A phenylalanine on a β-strand of the target, an ACT domain-containing protein from Bacillota, offered its aromatic ring to a 116-residue nanobody. Around it lay a site built from strands, loops and part of a helix. Every structure and every judgment of binding that follows was computed, not measured.

Target sequence: MLVKQLSVFMENRPGRLYKLTHALGKEGIDFVTLSIADTKDFGIVRFIARDNERAFEILKNEGFTVGITELIGVEVADKPNALAEVVALMEQENINIEYLYSFVLTNHNTAKILMRVNDTERAVKILEQKGIKLLSEKIL

Starting nanobody: EVQLVESGGGLVQPGRSLTLSCAASGFSFEENVGGWYRQAPGKQRELVAAIGDRQLVYADSVKGRFTISRDNAKNSIYLQMNSLRPEDTALYYCAAYDLSLRELYWGQGTQVTVSS

Structure prediction before any mutation:
């Protein structure tokens, strides 16, 4: 069970980011995260939406170039060492974490961790074997 | 393995035209981003043009003179360079950005020299 992150090619010109956010906003797309990695010349907008399939089709129909990256989402206890335990498990299994980020829900004592790894299938099996709750876009 | 094979560089007189080509294998320009960069001696590599599915980007210095295009059937991108100037002299690189893998690939470059 994986979380899909959308990556969108963006001309670094006035009004282009507005076009992207307006196209999604008028269709009621609910964002979980959004980030921009810009150069002087163009940018890549990365985001996760609760309805990634619809977001993908909307942006394709608007003429955007859109790619998909799969992330592993896990829910852990909101404790100081919870992230470290996930990281240690990946290290013990020789799985490289390419990047990760986390956030806490206001009404839970849990944290959500999203990560990109070099061996997704094996990482998912290991996490399931350890009883770690896996997330989808709908659960985020 | 991703491979980008550039061609079309050469020595030309100011005011003339050249067409650069880049064919890809192990990578698809369709649904990704293709581009041309250039590097003159002693300068940083700079974007010349980039192309997505329905998106185009040009550097201000080449706008109106250069045209990037894509042929999905040949999995190739092209740079039509018109009204060439001595300032366009550079090593031109094909670039490919895989949106899903977040990987940027480079060709080996083709030299364009504009002089009398």
């Amino acid at each position: 069970m994986l979380v899909k992150q959308l990556s969108v090619f963006m001309e670094n010109r006035p009004g282009r980011l507005y076009k992207l956010t307006h196209a999604l906003g008028k269709e009621g797309i609910d964002f979980v995260t959004l980030s921009i990695a810009d150069t002087k010349d163009f940018g890549i907008v990365r985001f996760i939406a609760r309805d990634n399939e619809r977001a993908f089709e909307i942006l394709k129909n608007e003429g955007f170039t859109v790619g998909i990256t799969e992330l592993i989402g896990v829910e852990v206890a909101d404790k100081p060492n919870a992230l470290a335990e996930v990281v240690a498990l990946m290290e013990q299994e020789n799985i490289n974490i390419e990047y990760l980020y986390s956030f806490v829900l206001t009404n839970h004592n849990t944290a959500k961790i999203l990560m990109r790894v070099n061996d997704t299938e094996r990482a998912v099996k290991i996490l399931e074997q350890k009883g770690i709750k896996l997330l989808s876009e709908k659960i985020l | 393995e991703v491979q980008l094979v550039e061609s079309g560089g050469g020595l030309v007189q100011p005011g003339r035209s050249l067409t650069l080509s880049c064919a890809a294998s192990g990578f698809s320009f369709e649904e990704n981003v293709g581009g041309w960069y250039r590097q003159a001696p002693g300068k940083q590599r700079e974007l010349v043009a980039a192309i997505g599915d329905r998106q185009l980007v040009y550097a201000d210095s080449v706008k109106g003179r250069f045209t990037i295009s894509r042929d999905n059937a040949k999995n190739s991108i092209y740079l039509q360079m018109n009204s060439l100037r001595p300032e366009d002299t550079a090593l031109y690189y094909c670039a490919a950005y895989d949106l899903s893998l977040r990987e940027l690939y480079w060709g080996q470059g083709t030299q364009v020299t504009v002089s009398s």

Residues were numbered sequentially along each chain, not by an antibody scheme. The phenylalanine, target F9, touched the binder's V33 in CDR1 and its Q55 and V57 in CDR2, while CDR3 reached toward target R46 and the strand carrying V66 to T69. Each candidate was made from the best design so far.

The first candidate carried Q55Y in CDR2. The glutamine had packed against target F9, E11 and F64 and formed hydrogen bonds with E11, T65 and the backbones of F9 and T65. Q55Y yielded a binder predicted to grip the target far less firmly than the start. No reliable pose emerged, but a bulky, rigid tyrosine probably could not reproduce the bonds of a flexible amide that both donates and accepts.

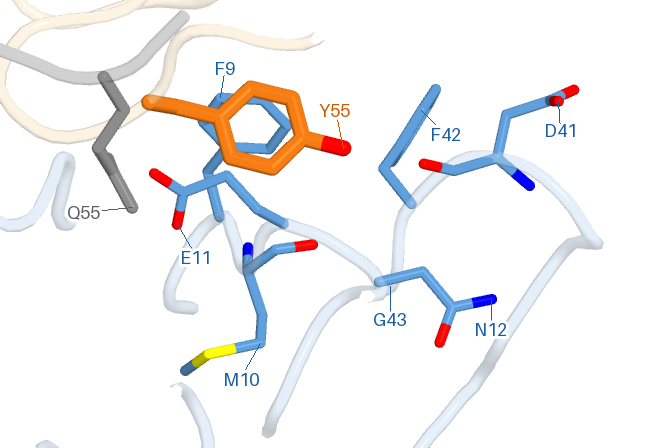
Q55Y is laid onto the earlier design's pose, with the old side chain gray, the new one orange and target residues, including F9, E11 and F42, blue. The close-ups each come from a single predicted structure, whose polar contacts are dashed; the text follows the consensus of the predictions, so the two can differ.

V33K replaced the CDR1 valine that rested on target F9. The predicted outcome was a large loss of binding. The variant could not be placed with confidence; a likely difficulty was the cost of stripping water from a long, charged side chain where a small hydrophobic one had sat.

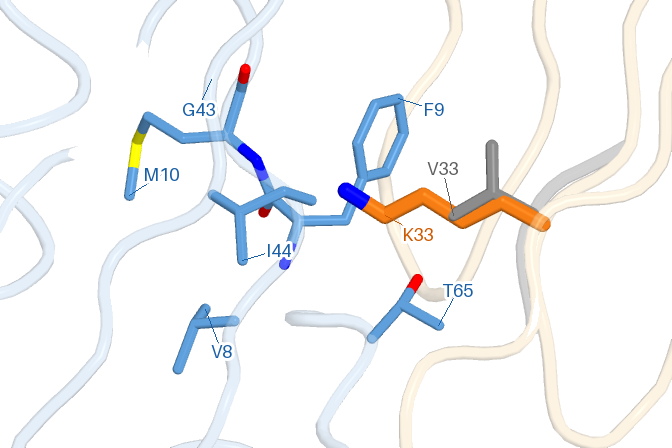
V33K is laid onto the earlier design's pose near target F9, I44 and T65.

Q55V+L56K altered the hydrogen-bonding glutamine together with its CDR2 neighbour, which only grazed target E11. Carrying both, the binder was predicted to bind worse than the start. Its pose was uncertain. Valine has no polar group to take over from the amide, although the lysine may also have contributed.

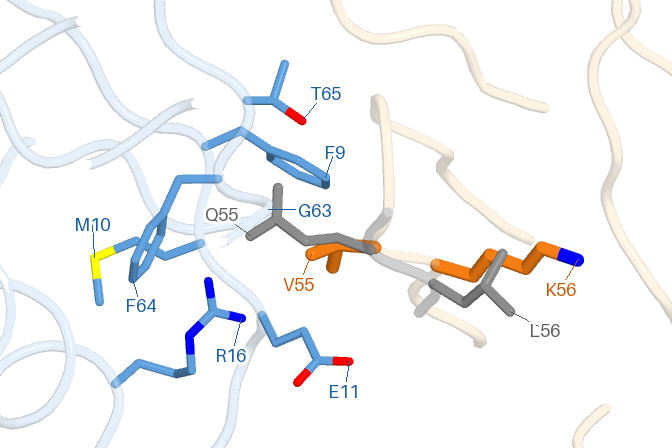
Q55V+L56K is shown with target F9, E11, R16 and T65.

R102L changed a CDR3 arginine that lay against target R46, one positive charge beside another. It yielded a binder expected to grip more firmly than the start, and it was carried forward. The leucine packed against target Y99, while binder Q55 lost its contacts with target E11. Relief of charge repulsion was the likeliest source of the gain.

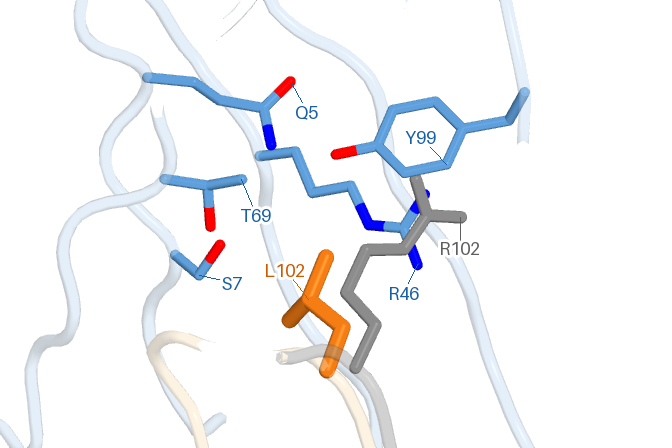
R102L is shown with target R46, T69 and Y99.

Y97M replaced a CDR3 tyrosine that leaned on target I44. The computed outcome was a loss of binding relative to the R102L design. Methionine touched target F42 instead, and binder L102 picked up the contact with I44. A flexible chain may have filled this space less well than the broad ring.

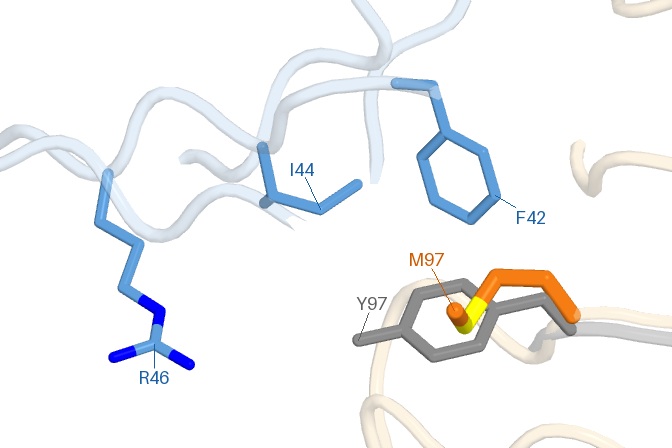
Y97M is shown with target F42, I44 and R46.

D53R reversed a charge in CDR2. The aspartate had formed a salt bridge with target K60 at the start, but in the best design so far it made only a hydrogen bond from its backbone to target T65. Carrying D53R, the binder was predicted to bind better, and the substitution was kept. Arginine preserved that bond, added hydrogen bonds to the backbones of target K60 and F64, and packed against F64 and T65. Its reach and its ability to donate to backbone carbonyls probably explained why it suited a place so near a lysine. Binder Q55 also shifted, exchanging bonds to the backbones of target F9 and T65 for one to that of G63.

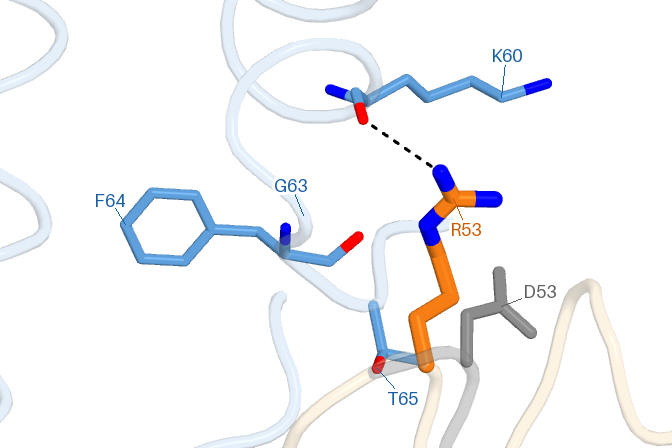
D53R is shown with target K60, G63, F64 and T65.

S100N+L102E changed two CDR3 residues. The serine had hydrogen-bonded to the backbone of target I68 and, through its own backbone, to T69; the leucine by then rested on T69. The pair yielded a binder modelled to grip more firmly, and both substitutions joined D53R in the best design so far. Asparagine repeated the serine's bonds, whereas glutamate formed salt bridges with target R46 and R116, hydrogen-bonded to Y99 and packed against T69 and Y99. Charge complementarity was the natural explanation, though neither substitution was tested alone.

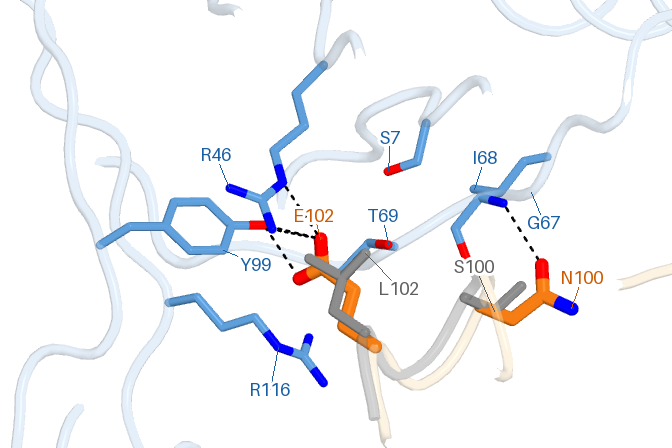
S100N+L102E is shown with target R46, I68, T69, Y99 and R116.

N32R+L101Y replaced a CDR1 asparagine that scarcely reached target T65 and a CDR3 leucine whose backbone hydrogen-bonded to target R116. The predicted outcome was a loss of binding. Each new residue made the same contact as its predecessor, so the larger side chains seemed to add nothing. The backbone bond from binder N100 to target T69 disappeared, which suggested a disturbed loop, but the contacts did not reveal which substitution was responsible.

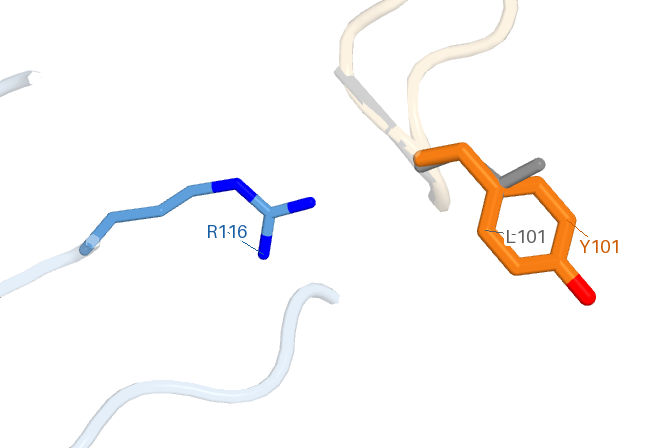
L101Y is shown with target R116.

L99N+E102T fell within CDR3. The leucine had packed against target T65 and V66 and bonded through its backbone to T69, while the glutamate paired with target R46 and R116. Carrying both substitutions, the binder was predicted to bind far worse than the best design so far. Neither new residue did more than brush the target, and binder N100 and L101 lost their bonds to target I68 and R116, respectively. Removing hydrophobic packing and salt bridges together probably loosened this whole stretch.

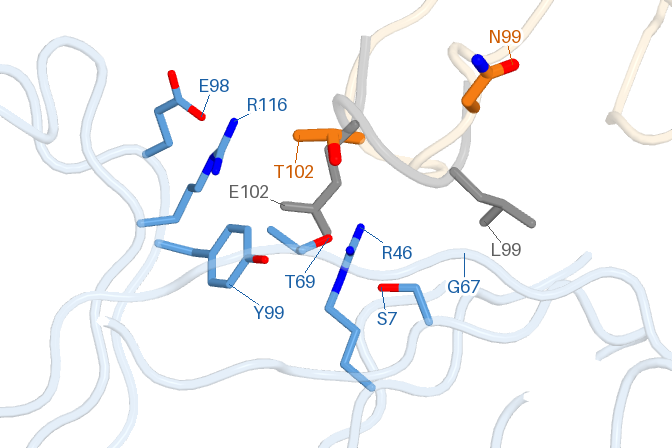
L99N+E102T is shown with target R46, G67, T69 and R116.

R53T+L99N made the same change to that leucine and also replaced the CDR2 arginine, which bonded to the backbones of target K60 and F64. It yielded a binder expected to grip far less firmly. Threonine touched target G63 and hydrogen-bonded to T65 but lacked the arginine's bonds to K60 and F64, and asparagine again made only glancing contacts. Two large losses involving L99N suggested that the leucine mattered, although each included another substitution.

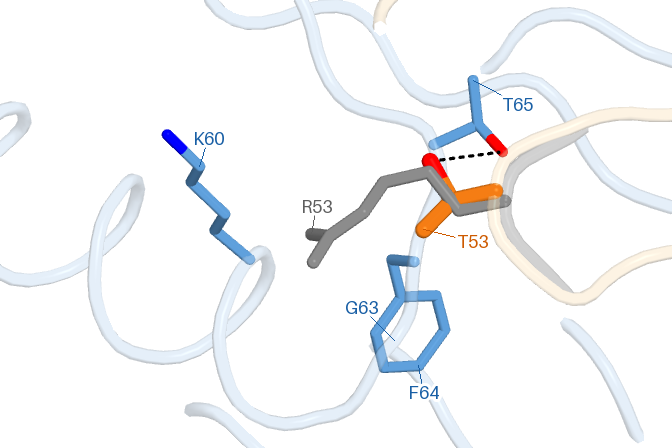
R53T is shown with target K60, G63, F64 and T65.

V33I+Q55N made two conservative changes to residues touching target F9. The glutamine at this stage also packed against target E11 and bonded to T65 and the backbone of G63. The computed outcome was a loss of binding. Isoleucine still touched F9, and asparagine packed against F9 and E11, but it bonded to the F9 backbone in place of G63 and T65. The amide may have been one methylene too short, though a cost from the larger isoleucine could not be excluded.

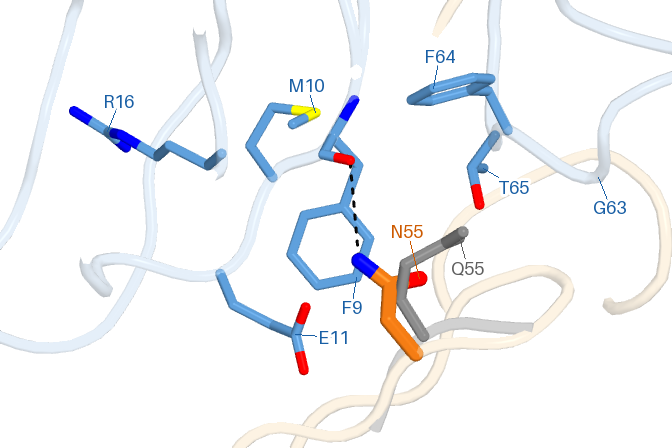
Q55N is shown with target F9, E11, G63 and T65.

R53G removed the CDR2 side chain that lay against target K60 and T65 and bonded to the target backbone. With glycine there, the binder was predicted to bind worse than the best design so far. Only the bond from its own backbone to T65 survived, and binder Q55 lost its bond to that threonine. As a single substitution, this supported a contribution from the arginine side chain, although glycine may also have made the loop more flexible.

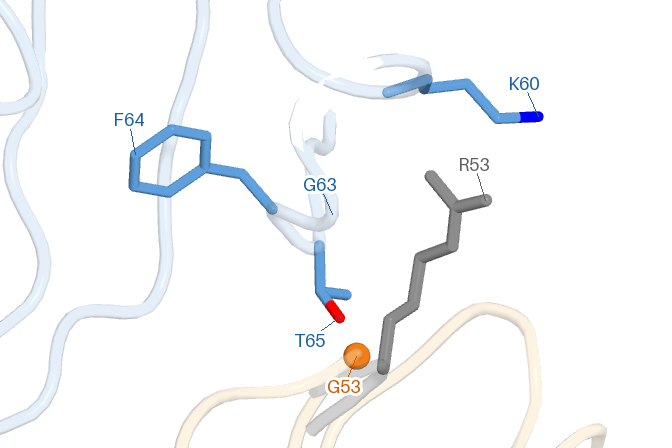
R53G is shown with target K60, G63, F64 and T65.

Q55T+E102Y replaced both the CDR2 glutamine beside target F9 and the CDR3 glutamate that paired with target R46 and R116. It yielded a binder predicted to grip far less firmly. There was no trustworthy pose to inspect, but threonine presumably lacked the glutamine's reach, and a neutral tyrosine could not form salt bridges.

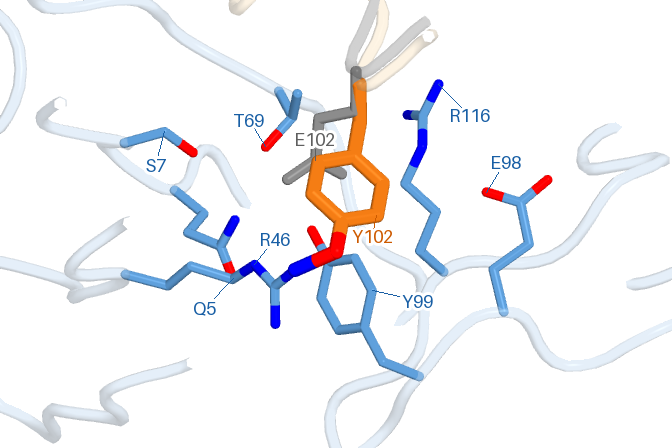
E102Y is shown with target R46, E98, Y99 and R116.

R53W put an indole in place of the CDR2 arginine that bonded to the backbones of target K60 and F64. The modelled outcome was a loss of binding. Tryptophan packed against target K60, G63 and T65 and kept its own backbone bond to T65, but the bonds to K60 and F64 were gone, as was the one from binder N100 to target T69. Bulk apparently could not stand in for well-placed hydrogen-bond donors.

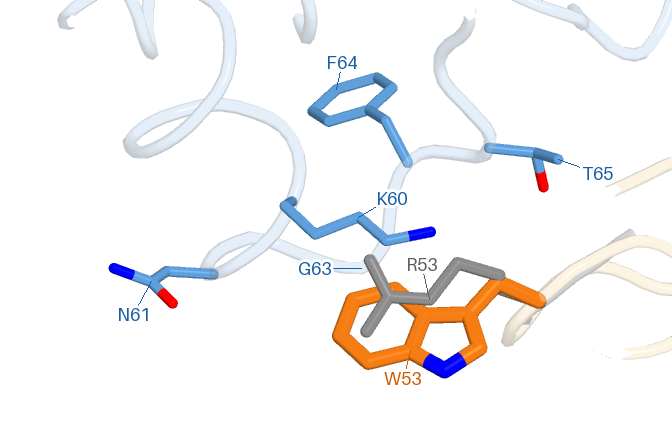
R53W is shown with target K60, G63, F64 and T65.

R54H+E102Y changed a CDR2 arginine resting on target G63, along with the salt-bridging glutamate of CDR3. Carrying the pair, the binder was predicted to bind far worse than the best design so far. Histidine retained the G63 contact. Tyrosine packed against target R46 and Y99 and hydrogen-bonded to R46, but the salt bridges were lost. The missing negative charge was the more plausible cause, although the histidine's effect was not isolated.

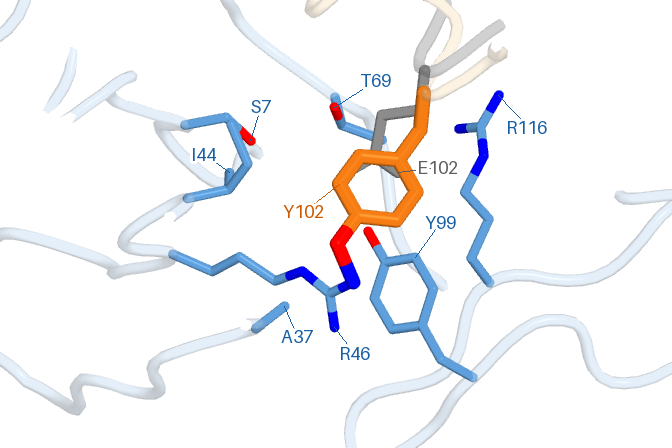
E102Y is shown with target I44, R46, Y99 and R116.

L99S+N100Y replaced the CDR3 leucine lying on target T65 and V66 and the asparagine bonded to the backbone of target I68. It yielded a binder expected to grip less firmly. Serine made only a bond from its backbone to target S7. Tyrosine gave up the I68 bond, kept the backbone bond to T69 and packed against target F56, G67 and I68. That new packing seemingly failed to repay what the two original residues had supplied.

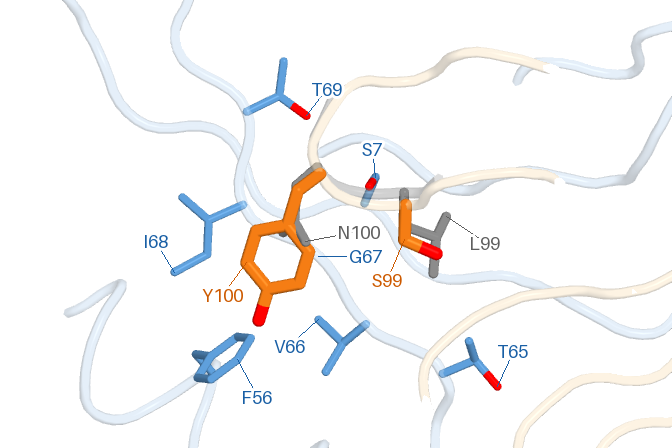
L99S+N100Y is shown with target S7, F56, V66, I68 and T69.

The best design overall differed from the start by D53R+S100N+R102E, with position 102 having passed through leucine. It was predicted to bind far better than the start, and its interface was modelled with moderate confidence. That interface also included a salt bridge from binder E31 to target K60 and packing of the binder's framework residue L47 against target D41 and F42.

Final nanobody: EVQLVESGGGLVQPGRSLTLSCAASGFSFEENVGGWYRQAPGKQRELVAAIGRRQLVYADSVKGRFTISRDNAKNSIYLQMNSLRPEDTALYYCAAYDLNLEELYWGQGTQVTVSS

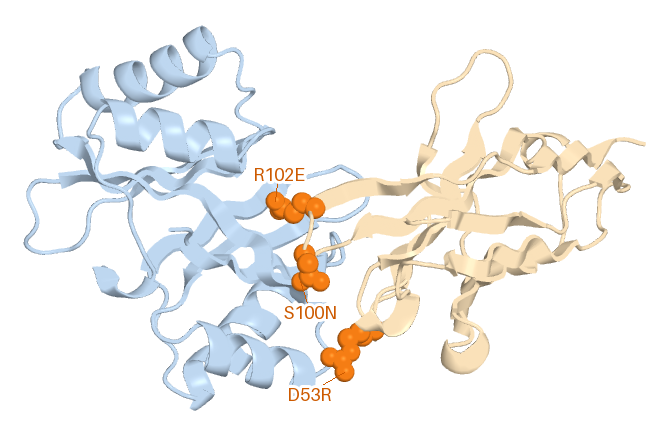
The whole final complex is shown with the target pale blue, the binder pale orange and the side chains that differ from the start as orange spheres.

The predictions favored a binder that matched the chemistry of each part of the site. Around target F9, they favored a small hydrophobic valine at binder position 33 and glutamine at 55; every candidate that replaced either fared worse. At the backbone of target K60 and F64, they favored a long hydrogen-bond donor at binder position 53, where arginine outranked aspartate, glycine and tryptophan. Beside target R46 and R116, they favored a negative charge at binder position 102. Elsewhere in CDR3 they favored an aromatic ring at 97, hydrophobic leucine at 99 and a small polar residue at 100, although the evidence for positions 99 and 100, and for the glutamate, came from paired substitutions. They argued against a positive charge at 33 or 102, a shorter or aromatic side chain at 55, a small polar residue at 99, and trading hydrogen bonds or salt bridges for bulk.